# Refining a minibinder against a HEAT repeat protein

The target is a HEAT repeat domain-containing protein from Desulfovibrionales.

Target sequence: MHEDDRNRLETSLAMLSDREGLVRQKGRRILEDMGALAVPELSRVLGDSLSKDARWGAAKALGNIGDPAAIPALLDALEDHDADVAWLAAVALNKLGKAAWKPVLHRLVERGVDSVAVRAGVHHILTGQKFGSYEELFATLMQSLEMGELDEAGSMTATEILTRMLNGLWQECRALNTKEEQE

Starting binder sequence: DEERRIRRFFERFEEIMGEFRRLKREMRRYLAEHPESETARELLEFLDRIIGHLYERFRRELERYERRREER

This is the structural model for those sequences.
């Protein structure tokens, strides 16, 4: 990272916790314009800042940047104690679409039975998505989430979707290598 | 009712774990012949993380079930 970019990044991150909303908005816009360059530090602010305003701004900026590298931090933020920050994290993950499916399902399997926030967030993340060949399994999962609980059967459904996704990726990996060897 | 629910859970668990063990064996065999495959290595690592969470789920359900039986 260039020294000028680092200085600009540090200054803009500090603006996210300013008392004045217009200053926070300006900092957020600068960070969004920096794009992928800002994602590591925005992710850190989202996870670590004691300022809810800074966490809010980071989640909003990450959602507007749209870089999948933010997915782990956004998933952690589903359990932010500030409801607006958690909601923005879910919105950001929803915007990432298919790129978020595997990590979202993994977090649901990990945390869903124990965390209402994760169940609610995952429901929002998956709303409005087109699942293709997984449509029936996702419909079953979404019904469980809409009832506000993820029981053991629902957790197994999420795991089944992940298994099928892994099978598909594995078959693709083998097929590509086989073609390369035959050439 | 509770015992039927737990039995169905363990049956589903074993079915899914059977698929995971099969995939893991295939991926390991493939990596032995193709150690340079980053994609296969990443898939195996992701599979191992899922297996870990599934075992933890199983352990917690078994402990919950045993505790209820002892309290009655």

All structures here are computed models, and all binding outcomes are predictions, not measurements.

## Trial 1

What does I50→L, in helix 2 of the starting binder, do to the complex?

Result: The modelled interaction gets much stronger. Either side chain rests against target L162, but with leucine in place, binder M27 and L43 also reach target L166, while binder R57 leaves target V113. Moving the branch away from the backbone may let these hydrophobic neighbours fit more closely. This design becomes the template, the best so far and the base for further mutation.

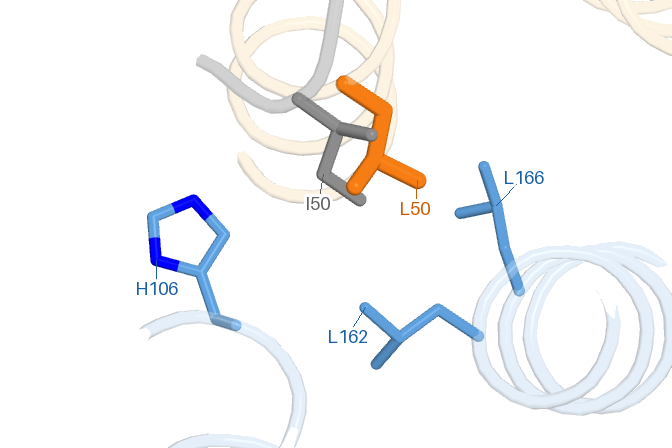
I50→L beside target H106, L162 and L166, with the old side chain gray, the new one orange and target residues blue. In every panel, a dashed line is a polar contact in that particular model; the text counts only contacts that most of the models share.

## Trial 2

How does the template respond to M27→I in helix 1?

Result: The mutation is predicted to be very harmful and is discarded. Methionine touches target L166 and W170, whereas isoleucine keeps only W170, probably for lack of reach. Binder R12 also loses its hydrogen bonds to target T157 and the A153 backbone.

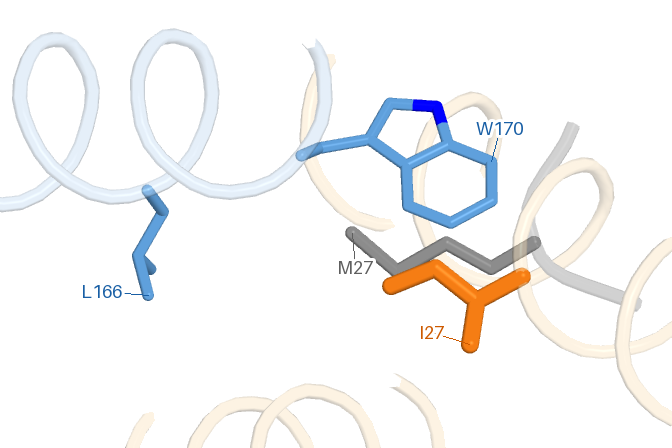
M27→I with target L166 and W170.

## Trial 3

What follows when Y30→F removes a hydroxyl from helix 1?

Result: Predicted binding is about the same, so Y30 stays. The hydrogen bond to target N177 disappears, but the ring still lies against target W170, C173 and N177 and adds R174. Ring packing seems to matter more than the hydroxyl.

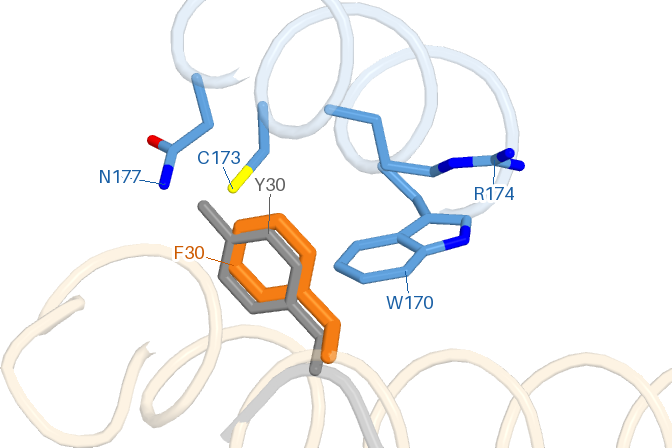
Y30→F among target W170, C173, R174 and N177.

## Trial 4

What happens when F58→Y adds a hydroxyl in helix 2?

Result: The mutation is predicted to stabilize the complex and enters the template. Neither ring has a lasting contact with the target, so the contacts do not explain the gain.

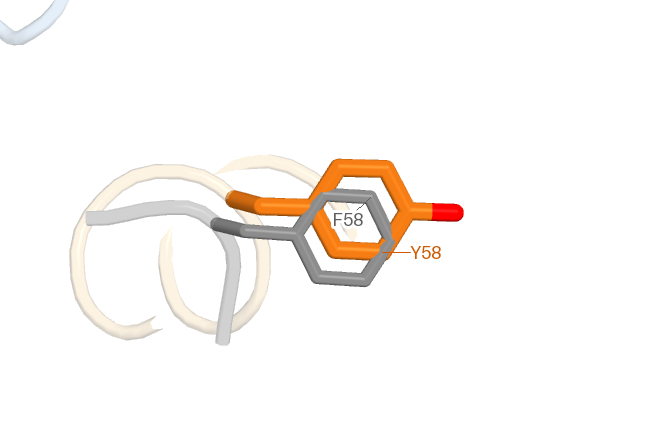
F58→Y, with no target residue near enough to draw.

## Trial 5

How does F20→M, trading a ring for a flexible chain in helix 1, fare?

Result: It is predicted to be helpful, and the template takes M20. Phenylalanine touches target T159 and T163, methionine only T163. Binder F9 gains target A153, while binder R22 loses its hydrogen bond to target N167. The slimmer chain may let the helix settle better.

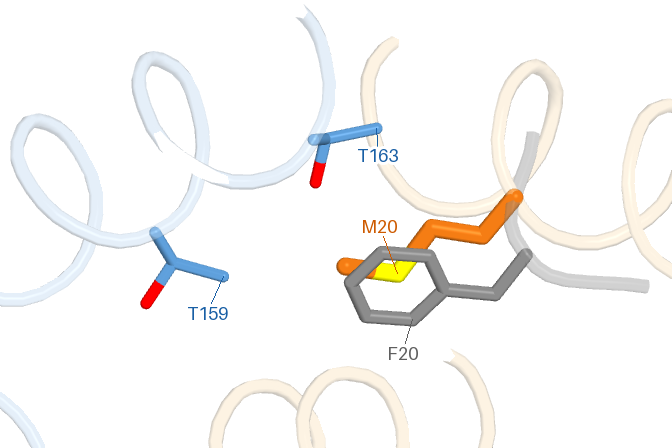
F20→M facing target T159 and T163.

## Trial 6

With M20 and Y58 in the template, what does Y30→F do?

Result: It is again predicted to be harmless, and is not kept. The ring stays against target W170 and N177 without its hydrogen bond. New hydrogen bonds from binder H34 to target N177 and from binder R22 to target N167 may compensate.

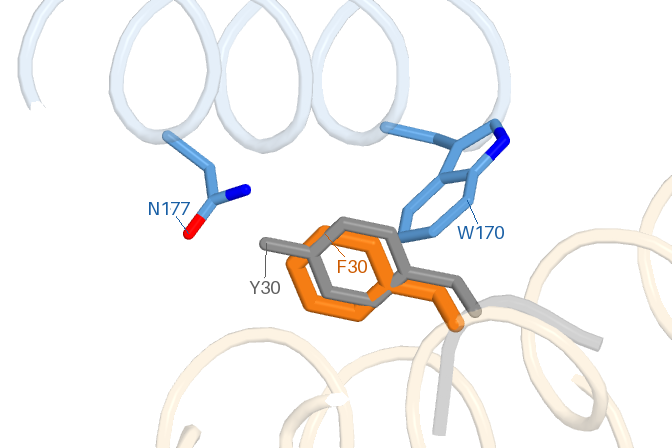
Y30→F with target W170 and N177.

## Trial 7

What is the effect of L47→I in helix 2?

Result: The modelled interaction gets weaker, so L47 remains. Both isomers touch target L166, but binder M27 and L43 now lose that residue, and binder R57 loses target S155. Branching next to the backbone may disturb the packing around L166.

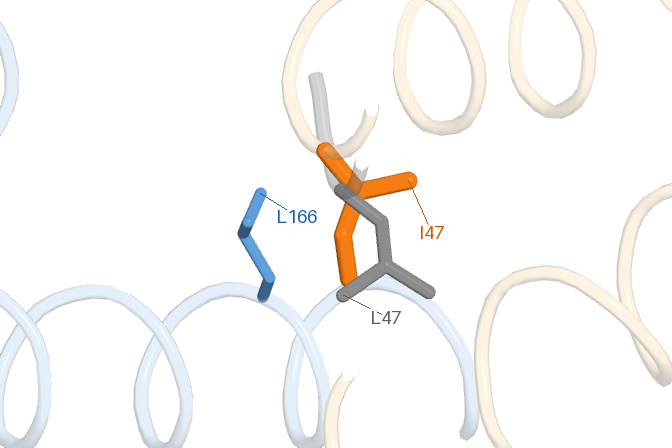
L47→I next to target L166.

## Trial 8

How does M27→L in helix 1 compare with the template?

Result: It is predicted to destabilize the complex and is dropped. Like isoleucine, leucine keeps target W170 but misses L166. Binder L23 picks up L166, yet binder L43 loses it. Both replacements suggest that methionine's long, unbranched chain is what spans the two target residues.

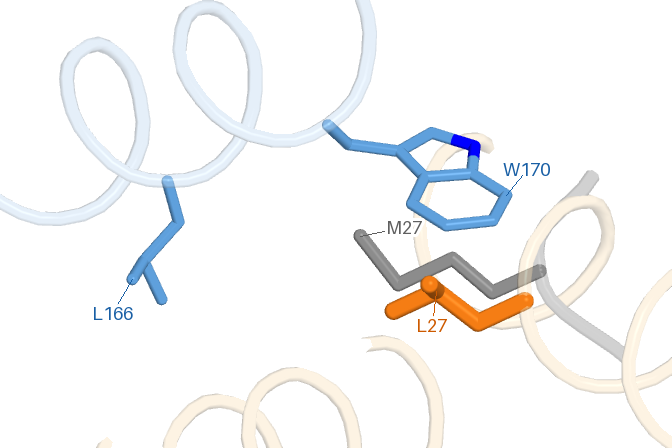
M27→L with target L166 and W170.

## Trial 9

What does L62→I do, farther along helix 2?

Result: The modelled interaction is essentially unchanged, and L62 stays. Neither residue steadily touches the target, which may be why this swap is tolerated here but not at position 47.

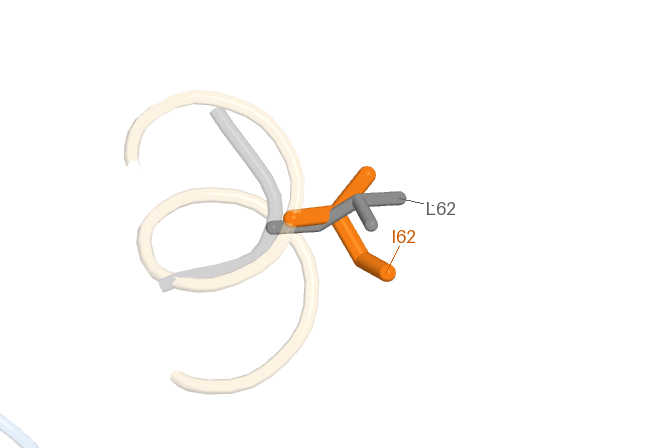
L62→I, with no target residue close enough to show.

## Trial 10

What comes of S37→I in the loop between the binder's helices?

Result: The mutation is predicted to be harmless but is not adopted. Serine only grazes target C173 and N177. Isoleucine settles against N177 as binder Y30 stops packing there, so one contact may simply replace another.

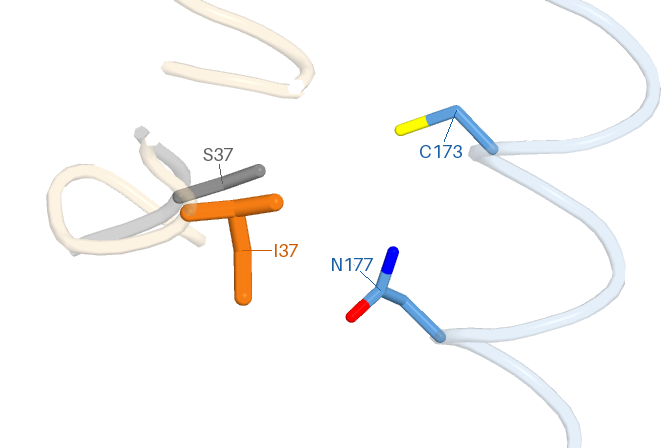
S37→I near target C173 and N177.

## Trial 11

How does the complex respond to L50→V in helix 2?

Result: Predicted binding weakens, and the template keeps L50. Leucine sits against target L162, whereas valine only brushes H106, T159 and L162. Binder M27 and L43 lose target L166 too. Valine is shorter and, like the original isoleucine, branches beside the backbone, a shape that appears to fit less well.

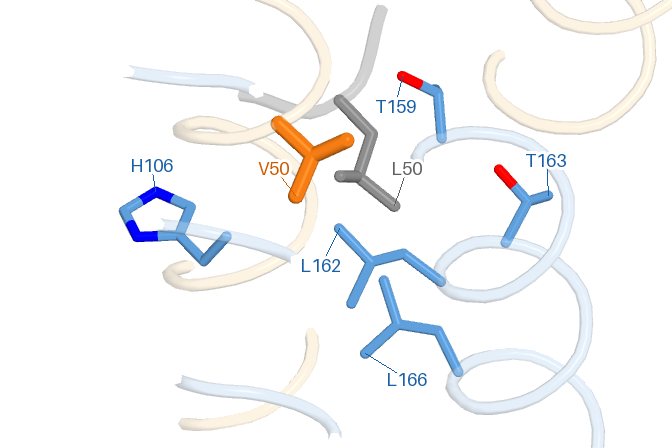
L50→V among target H106, T159, L162, T163 and L166.

## Trial 12

What happens when R64→N removes a charge from helix 2?

Result: Predicted stability hardly moves, and R64 stays. Arginine's salt bridge with target E152 gives way to a glancing contact. Binder R57 also pairs with E152, perhaps making this bridge dispensable.

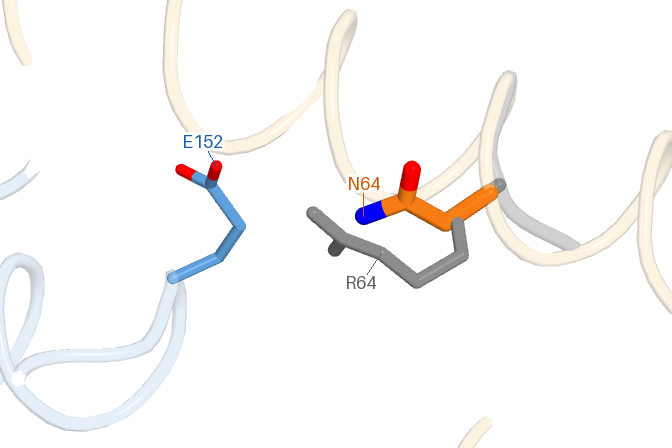
R64→N beside target E152.

## Trial 13

What does E19→Q, turning an acid into an amide in helix 1, do?

Result: It is predicted to be harmless, and the template is unchanged. Glutamate only skims target T163 and glutamine has no lasting contact, so this charge probably contributes little.

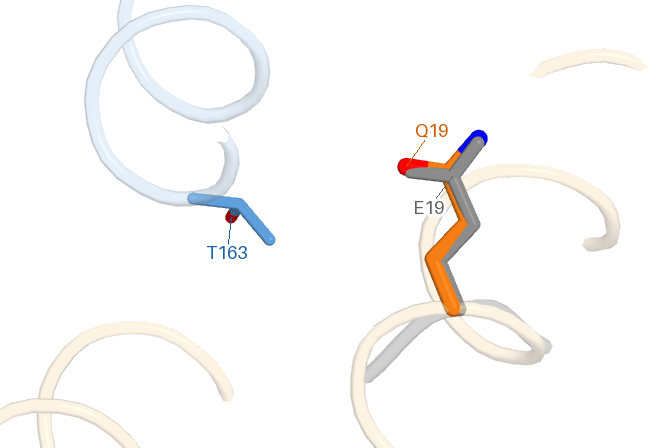
E19→Q near target T163.

## Trial 14

How does L23→S, placing a small polar residue in helix 1, fare?

Result: The modelled interaction gets much weaker, so L23 is retained. Leucine leans on target N167, while serine hydrogen-bonds to it instead. Binder F46 also loses target K102. The new bond apparently cannot replace leucine's nonpolar bulk, even against a polar partner.

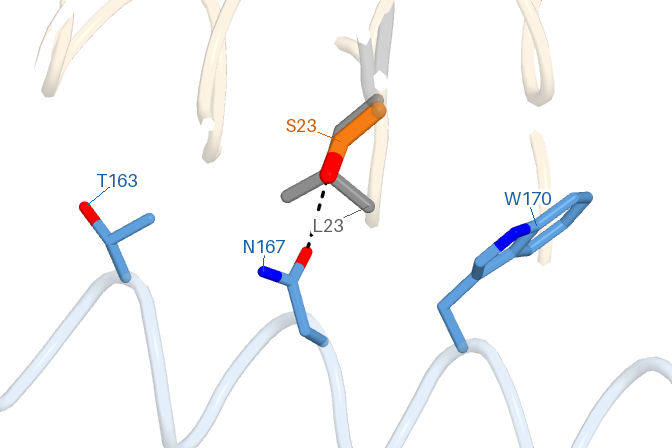
L23→S with target T163, N167 and W170.

## Trial 15

What follows from F9→H, a change of ring early in helix 1?

Result: The mutation is predicted to be harmful and is set aside. Phenylalanine covers target E152, A153 and M156, but histidine reaches only E152. Farther away, binder M27 and L43 lose target L166. The smaller, more polar ring likely suits A153 and M156 poorly.

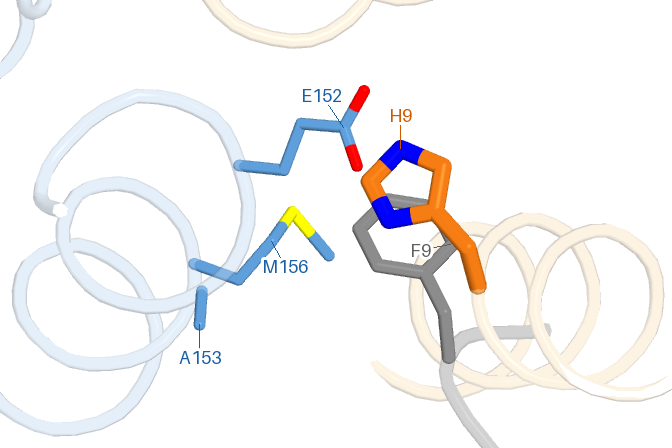
F9→H facing target E152, A153 and M156.

## Trial 16

What about F9→M at the same position?

Result: This is predicted to destabilize the complex, so F9 stays. Methionine holds target E152 and M156 but loses A153. Binder R57 loses its salt bridge with E152, although binder R5 forms one. Taken with histidine, this suggests the site favors a side chain both broad and nonpolar.

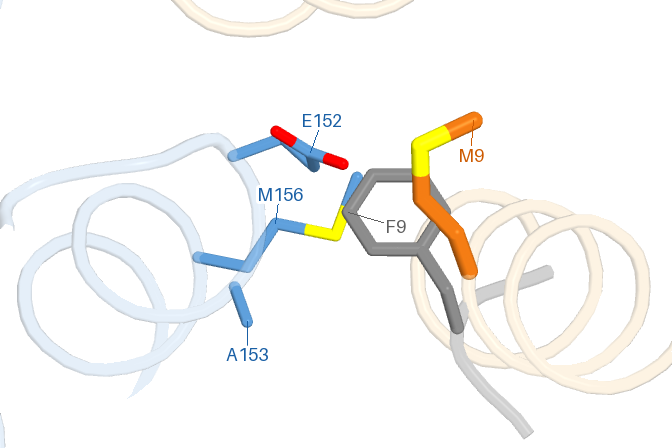
F9→M with target E152, A153 and M156.

## The final design

The best design comes from trial 5. It carries I50→L, F58→Y and F20→M, and its modelled interaction is much stronger than the starting binder's, with a confidently predicted interface.

Final binder sequence: DEERRIRRFFERFEEIMGEMRRLKREMRRYLAEHPESETARELLEFLDRLIGHLYERYRRELERYERRREER

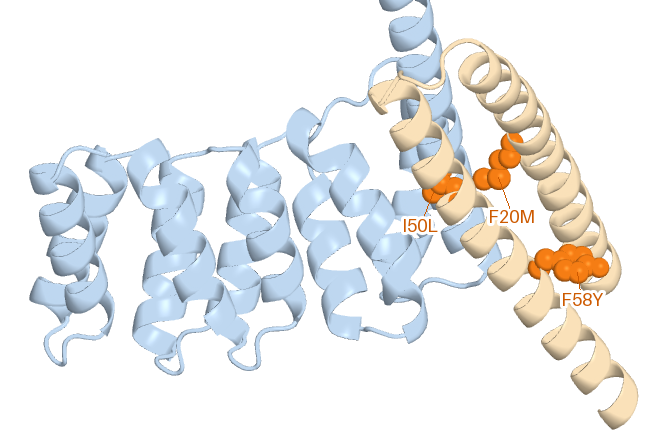
The final complex, with the target pale blue, the binder pale orange and the mutated side chains M20, L50 and Y58 as orange spheres.

## What this target wants from a binder

The predictions favor closely fitted hydrophobic packing along the target's helical surface from M156 to W170. Binder M27, L43, F46 and L47 gather around target L166, with binder L50 on neighbouring L162. Among the residues tried, the models prefer methionine at binder positions 20 and 27, leucine at 23, 47 and 50, and phenylalanine at 9. Tyrosine or phenylalanine serves at 30, and tyrosine is favored at 58 for reasons the contacts do not reveal.

Salt bridges flank this core, joining binder R12, E26, R57 and R60 to target E160, R174, E152 and D114 respectively, though no trial mutates them. Binder positions 19, 37, 62 and 64 tolerate the mutations tried.

The predictions argue against branching next to the backbone at binder positions 27, 47 and 50, shortening the reach at 27, placing a small polar residue at 23, or giving up the nonpolar ring at 9.